# Minibinder mutations against Geminicoccus thiamine phosphate synthase

A loop phenylalanine, flanked by leucine and valine, sat at the heart of this site on thiamine phosphate synthase from Geminicoccus. Neighbouring helices surrounded it with a mixture of hydrophobic and charged side chains. Every structure and binding verdict here came from computation, not from experiment.

Target sequence: MSQPDQDQADEGIEDDRLRLIIPLPRDGETAALAPVLAGGRVAALLLPPGVDPTPARLLGQAHGVAVFARDDLQQARALDGLLLTEPERTAEMRAGLPPDKVLGVLCSLDRHEAMEVGEAGADWLLFGRADREPERAIELAAWWTELFVLPCGVTGLIEPSHMATLVSAKIAFALPGPSCWQSADPIRLLSDLDQAVAAADPDAVL

Starting binder: MSEEEKDKFTKRIAKLIERRSAPTRKELPDGTEYGMFRVPKGMSLEEFVRKHFDYFYEFFKNK

Predicted complex (target, then binder):
Amino acid sequence: MSQPDQDQADEGIEDDRLRLIIPLPRDGETAALAPVLAGGRVAALLLPPGVDPTPARLLGQAHGVAVFARDDLQQARALDGLLLTEPERTAEMRAGLPPDKVLGVLCSLDRHEAMEVGEAGADWLLFGRADREPERAIELAAWWTELFVLPCGVTGLIEPSHMATLVSAKIAFALPGPSCWQSADPIRLLSDLDQAVAAADPDAVL
Amino acid sequence: MSEEEKDKFTKRIAKLIERRSAPTRKELPDGTEYGMFRVPKGMSLEEFVRKHFDYFYEFFKNK
Repeated sequence: MSQPDQDQADEGIEDDRLRLIIPLPRDGETAALAPVLAGGRVAALLLPPGVDPTPARLLGQAHGVAVFARDDLQQARALDGLLLTEPERTAEMRAGLPPDKVLGVLCSLDRHEAMEVGEAGADWLLFGRADREPERAIELAAWWTELFVLPCGVTGLIEPSHMATLVSAKIAFALPGPSCWQSADPIRLLSDLDQAVAAADPDAVL
Repeated sequence: MSEEEKDKFTKRIAKLIERRSAPTRKELPDGTEYGMFRVPKGMSLEEFVRKHFDYFYEFFKNK
């Protein structure tokens, strides 16, 4: 029973706390991410399609962080799970994915679609668009969280200023869009997001 | 819709949810899970359905 990694893993399974999902850059480079992961507020890494999963898997193992493939069922079977961006294929992907692998599904802003996706076997839902402002997605995620057991997350142009609202609404995940890797200092940006989660949920330390 | 009609609808849907959720119902310290729905501690399923009437009406009105 590994205490430091176990604490991160335990927090990664706690549904009450906001956690980040970190999109990996197109080249799959992971070496610079360790400081972002050290705080224990990252639930998963998201592997872009066509990238060798090994560096991400090793980094995830070192920090108790899951690794999800995007839209690649074969890779997802060898990782911790799948993020599916085609919600109409949820039942198909659930059937092809071992039951112990996690299935997340990106939904439109249609409430009936979200319900259908949940019934089809998703383990969590994602609202928003990677290149859009997240406010509409935050509204839908907050509504979902008030009514439903299944956890949900928000993706988009997420900034530190959004974290207090996400925490207050008990939304489970924040997945910044991959454009964060186009910034002048992506690691600083991601560290700022991590610190904003910590600041919005101070009882995580106490 | 009249308050009486809303009350009748609410009771019917709460009863339906309660019956359909029985095999997987889970009591937790912070509430009860009725299938996919999380009802907070201190709130009955009927109160929950009434609180979220607009959603439940739209979802179940053709059922």

Binder residues M36 and R38 made backbone hydrogen bonds to the target's V149 and L147, respectively, while F37 between them rested against that central phenylalanine, F148. The binder's second helix added F48, H52, Y55 and F59 to the interface. Each mutant was built from, and compared with, the incumbent, meaning the best design up to that point.

## 1. M36N

Replacing the binder's loop methionine with asparagine gave a mutant that ranked lower. M36 had lain against target residues M115, G118, E119, W144 and F148, besides bonding to V149 through its backbone. The mutant could not be placed reliably, so its contacts were unknown. A short polar amide probably could not cover the surface that methionine reached. The starting design stayed.

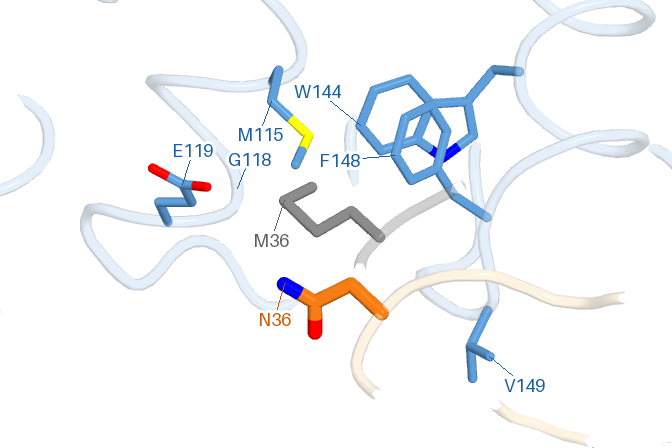
M36N beside target M115, E119, F148 and V149, with the old side chain in gray, the new one in orange and target residues in blue. In every panel, a dashed line is a polar contact in that particular model; the text counts only contacts that most of the models share.

## 2. E33M

E33M, in the binder's second strand, left the ranking about the same and was not kept. Both glutamate and methionine leaned on target V149. The contact plausibly relied on the flexible carbon stem they share, with little contribution from the charge.

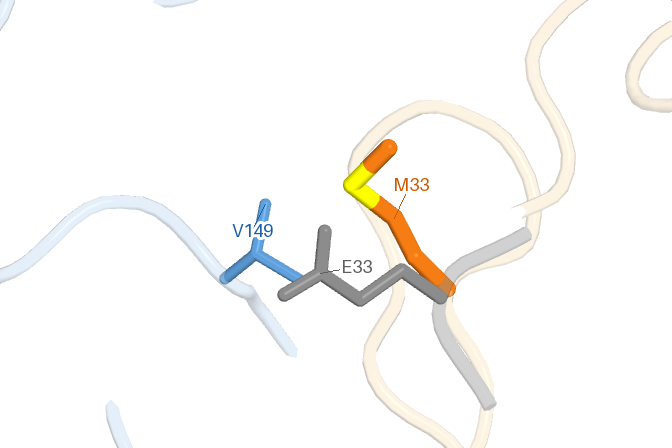
The E33M mutation next to target V149.

## 3. Y55D

With Y55D in the binder's second helix, the modelled interface improved greatly. Tyrosine had contacted the target's W143, L147 and F148. Aspartate still touched W143, but also hydrogen bonded to it and formed a salt bridge with target R111. Elsewhere, binder M36 lost contact with target W144.

A carboxylate can accept a hydrogen bond from tryptophan's ring NH while pairing with arginine, and these polar interactions apparently outweighed the lost packing. This mutant became the incumbent.

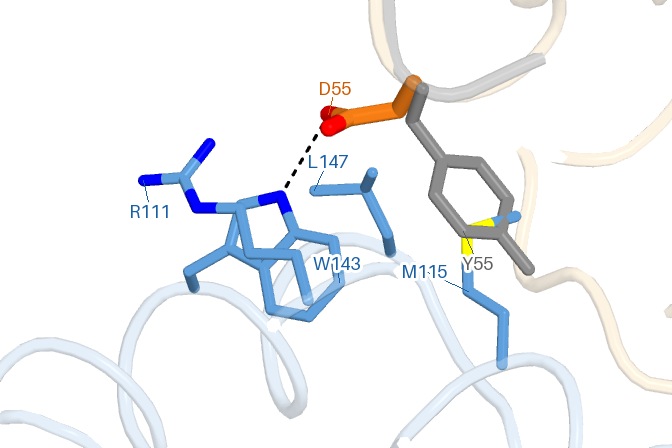
Y55D with target R111, M115, W143 and L147, the old binder superimposed on the new pose.

## 4. R38V

Valine in place of R38, on the binder's third strand, was predicted to diminish binding. The backbone hydrogen bond to target L147 survived, and valine touched both F148 and V149. However, arginine had also donated a hydrogen bond to the backbone of target T145 in the incumbent. Valine's side chain has no donor, which may explain the decline. R38 was retained.

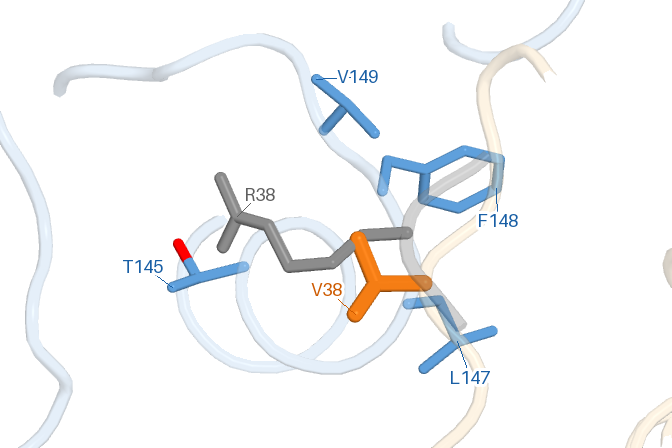
R38V alongside target T145, L147, F148 and V149.

## 5. D30K

Reversing a charge in a binder loop with D30K made no appreciable difference to predicted affinity. Aspartate had no lasting target partner, whereas lysine formed a salt bridge with target E14. Binder R38 also gained a hydrogen bond to the backbone of target F148. Stripping water from a flexible lysine and fixing it in place can cost as much as a salt bridge returns, and perhaps did here. The mutation was left out.

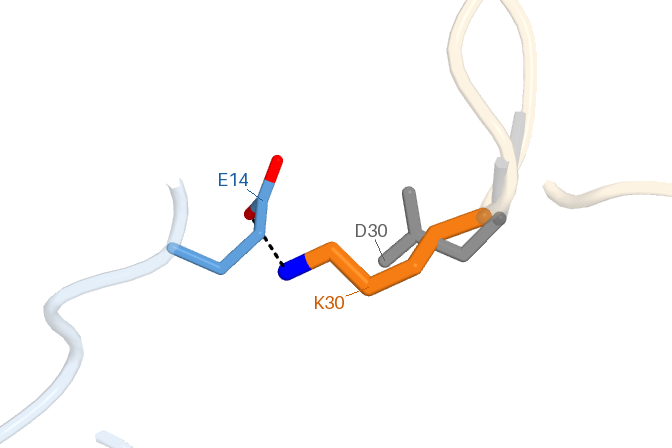
The D30K mutation and target E14.

## 6. E33I

The E33I mutant ranked lower and was dropped. Isoleucine touched target V149, as glutamate and methionine had, so the contacts did not explain the result. Since methionine had been tolerated, branching near the backbone was a likelier cause than loss of charge.

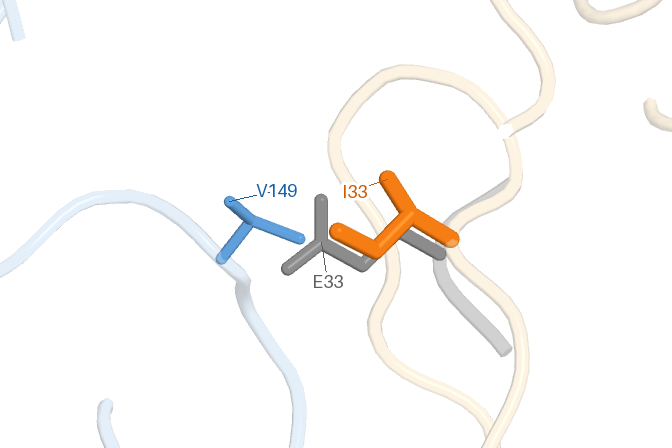
E33I shown with target V149.

## 7. F59K

Predicted affinity was lower with F59K in the binder's second helix. Lysine preserved phenylalanine's contact with target M115 and added a salt bridge to target E119. The broad aromatic face probably suited methionine better than a thin, mobile chain did, and the new charge pair did not appear to compensate. F59 stayed.

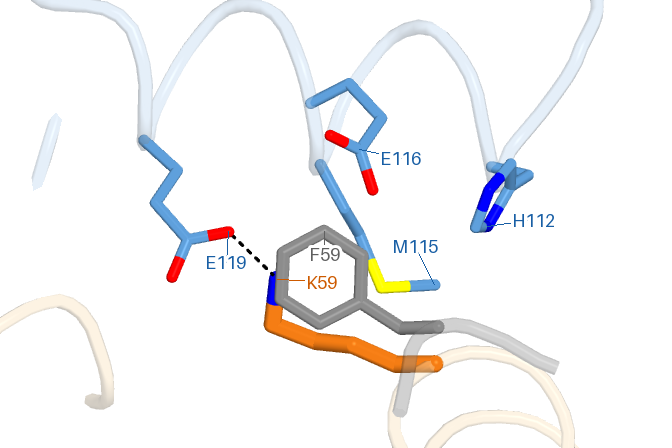
F59K among target H112, M115, E116 and E119.

## 8. K26I

The modelled interface deteriorated when K26, in the binder's first strand, became isoleucine. Neither residue engaged the target consistently, leaving no direct explanation. An effect on the binder's own structure or overall charge was possible. Lysine was kept.

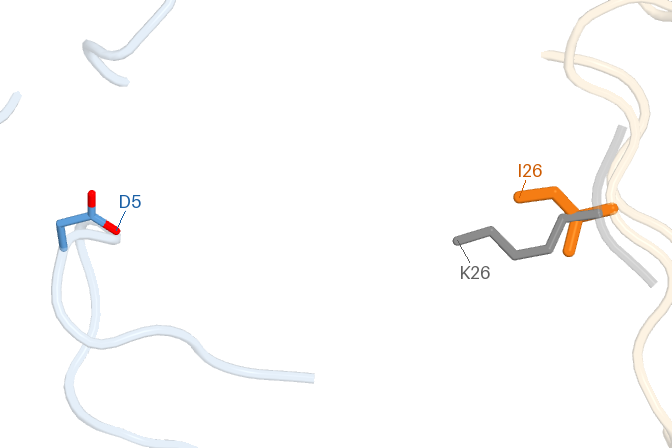
The K26I mutation, with target D5 in view.

## 9. M36R

M36R ranked roughly level with the incumbent. Like methionine, arginine lay against target E119 and F148 and maintained the backbone bond to V149. It traded packing against target M115 for a hydrogen bond to that residue's backbone. Set beside the asparagine result, this suggested that length mattered more than strict hydrophobicity at binder position 36. Methionine remained in place.

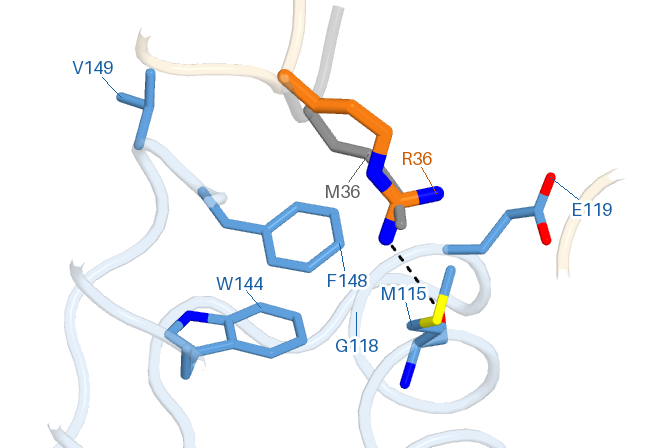
M36R surrounded by target M115, G118, E119, W144, F148 and V149.

## 10. R19E

R19E, a charge reversal in the binder's first helix, was predicted to boost binding. Neither arginine nor glutamate had a persistent target contact, so the gain could not be traced to a particular interaction. Altered electrostatics within the binder, or at long range, might have contributed. The new incumbent carried both R19E and Y55D.

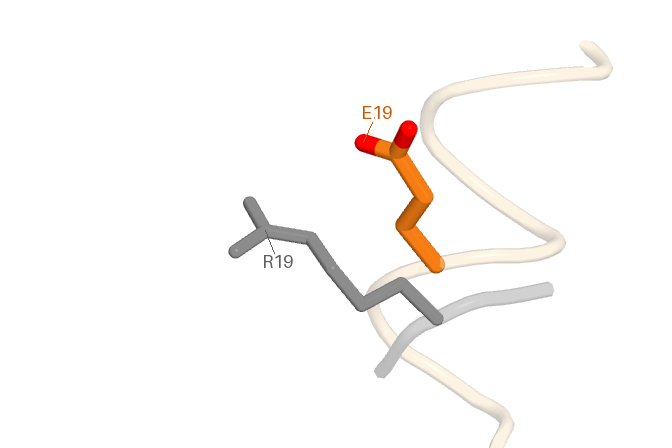
R19E on the binder, with no target residue near enough to be drawn.

## 11. D55S

Changing the binder's D55 to serine lowered predicted affinity. Serine still touched and hydrogen bonded to target W143, but the salt bridge with R111 disappeared. Other contacts shifted too: binder F56 reached target L147, binder F59 exchanged target E116 and E119 for W143 and F148, and binder R38 lost its packing against F148.

Neither tyrosine nor serine had matched aspartate, which pointed to the charge pair as its advantage, although these rearrangements could also have mattered. D55 was retained.

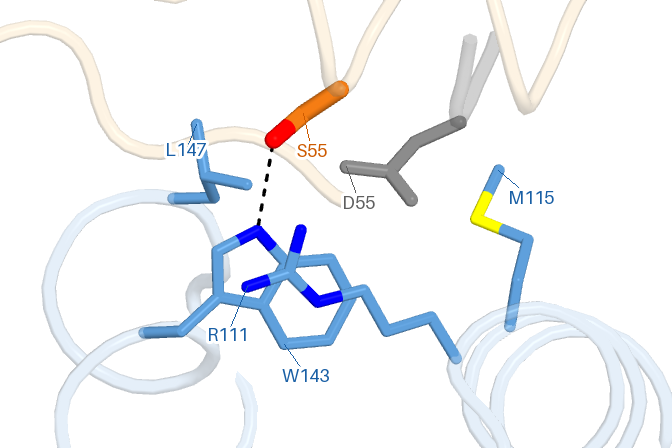
D55S near target R111, M115, W143 and L147.

## 12. F48I

The ranking was essentially unchanged by F48I in the binder's second helix. Phenylalanine had rested on target L147, while isoleucine only grazed it. That contact therefore seemed to contribute little, perhaps because binder H52 also lay against the same leucine. The incumbent stood.

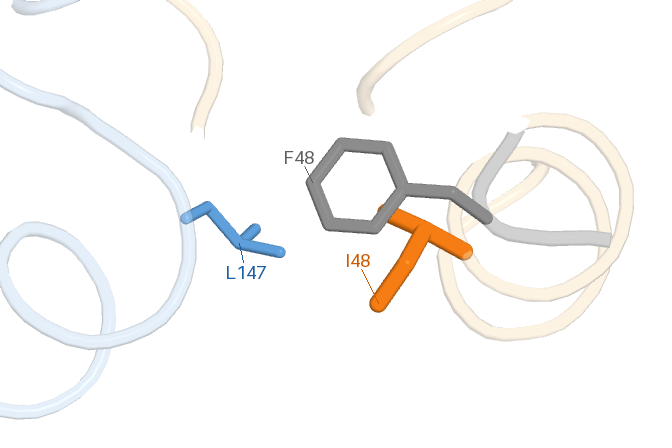
The F48I mutation beside target L147.

## 13. F37D

F37D, on the binder's third strand, ranked far lower and was discarded. The original ring had pressed against target F148, and with aspartate no dependable bound arrangement emerged. Putting a charge against a hydrophobic surface was probably costly. An aromatic residue had also given way to aspartate at binder position 55, but there the target had offered polar partners.

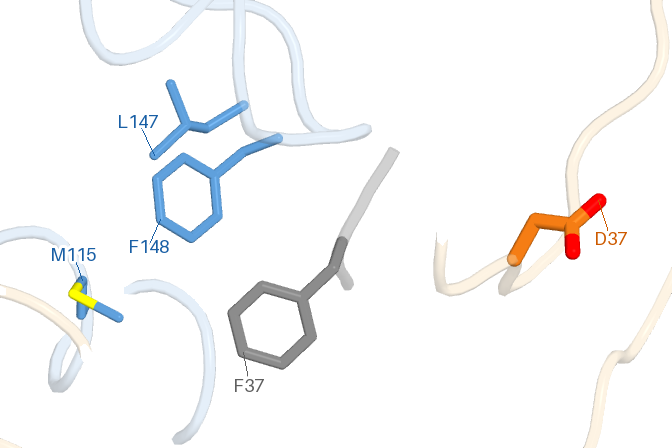
F37D overlaid on the earlier design's pose, with target M115, L147 and F148.

## 14. E33F

Phenylalanine at binder position 33 was expected to diminish binding, so glutamate stayed. The partner was again target V149, and that unchanged contact did not account for the decline. Across the variants, flexible, unbranched glutamate and methionine seemed to fit better than branched isoleucine or a bulky ring.

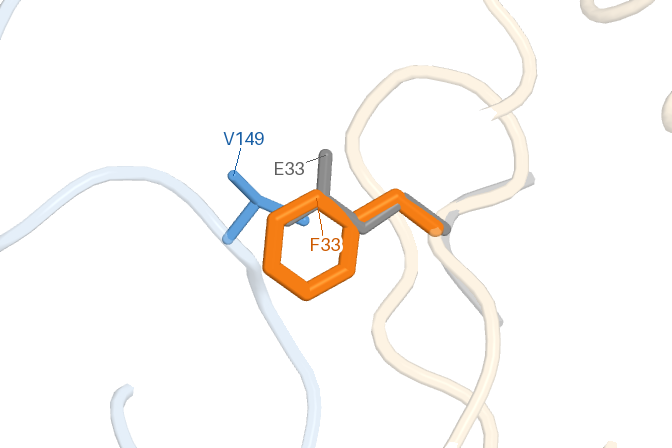
E33F adjacent to target V149.

## 15. F37L

The modelled interface deteriorated sharply with F37L. Leucine still touched target F148, and binder F59 gained contact with target H112, so the pattern of contacts alone hid the size of the loss. Together with F37D, this implied that hydrophobicity was not enough: the position probably needed the size and flat face of an aromatic ring. F37 was kept.

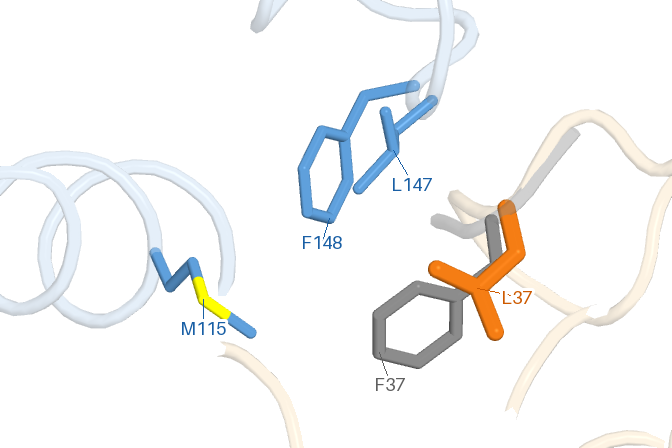
F37L facing target M115, L147 and F148.

## 16. F59Y

Adding a hydroxyl through F59Y gave a mutant that ranked lower. Tyrosine maintained the contacts with target M115, E116 and E119, reached H112, and hydrogen bonded to E119. As with lysine, a new polar link to that glutamate brought no net benefit, possibly because both partners had to shed water to form it. The binder retained phenylalanine.

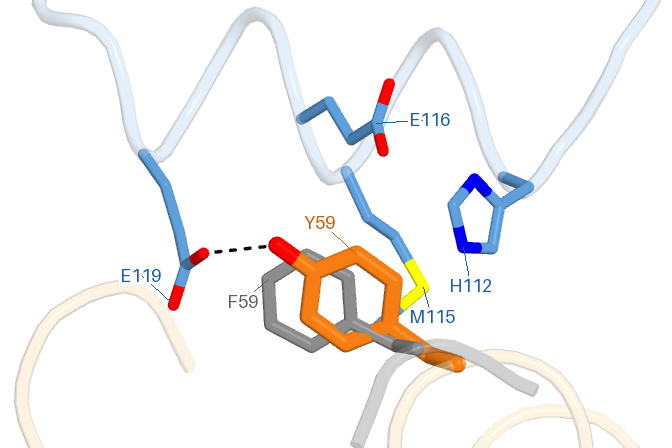
F59Y with target H112, M115, E116 and E119.

## 17. F56M

Predicted affinity was higher with F56M in the binder's second helix, and the mutation was carried forward. Neither side chain held a steady contact with the target, and the only contact change was that binder M36 no longer touched target G118. This did not explain the gain, though methionine may have helped the helix bearing D55 and F59 settle into position.

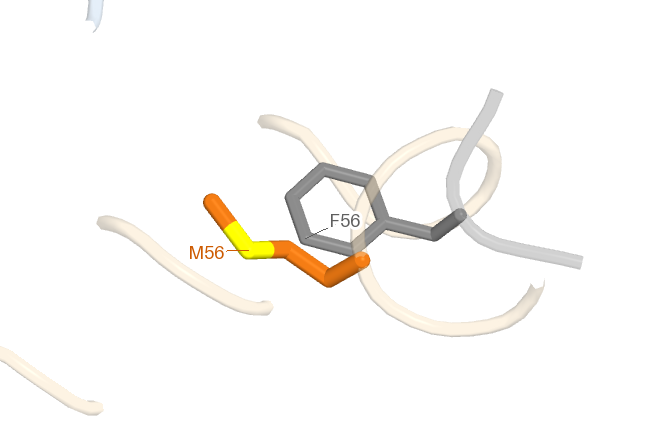
F56M on the binder, with no target residue close enough to show.

## The final design and what the target favored

The best design combined R19E, Y55D and F56M. It ranked far higher than the start, and its interface was predicted with confidence.

Final binder: MSEEEKDKFTKRIAKLIEERSAPTRKELPDGTEYGMFRVPKGMSLEEFVRKHFDDMYEFFKNK

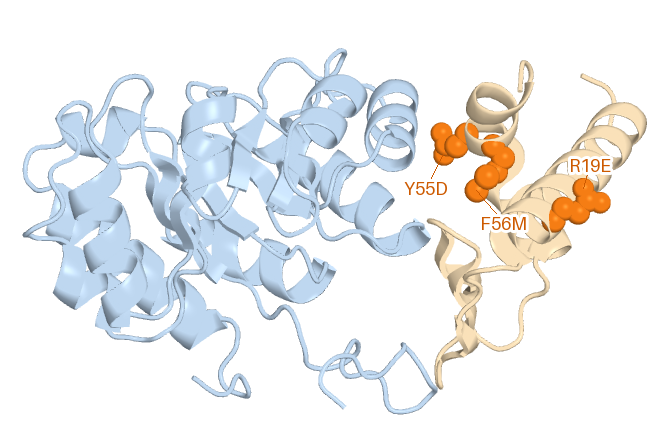
The final complex, with the target in pale blue, the binder in pale orange and side chains differing from the start as orange spheres.

The predictions favored a binder that hydrogen bonded along the backbone of target L147 to V149 and covered F148 and M115 with phenylalanine at position 37. On either side of that ring, they preferred a long side chain at 36, whether methionine or arginine, and arginine over valine at 38.

On the binder's second helix, the largest predicted gain came from aspartate at 55, facing target R111 and W143. Phenylalanine was preferred at 59, while 48 tolerated isoleucine. In the final model, binder K63 also formed salt bridges with target E116 and E119, although no mutant tested their value. Away from direct contact, the rankings favored E19, K26 and M56 in the binder, for uncertain reasons.

The predictions argued most strongly against replacing binder F37, even with leucine. They also disfavored a short polar residue at 36, branched or aromatic residues at 33, loss of the negative charge at 55, and polar tips at 59. An added salt bridge or hydrogen bond was no guarantee of better predicted binding.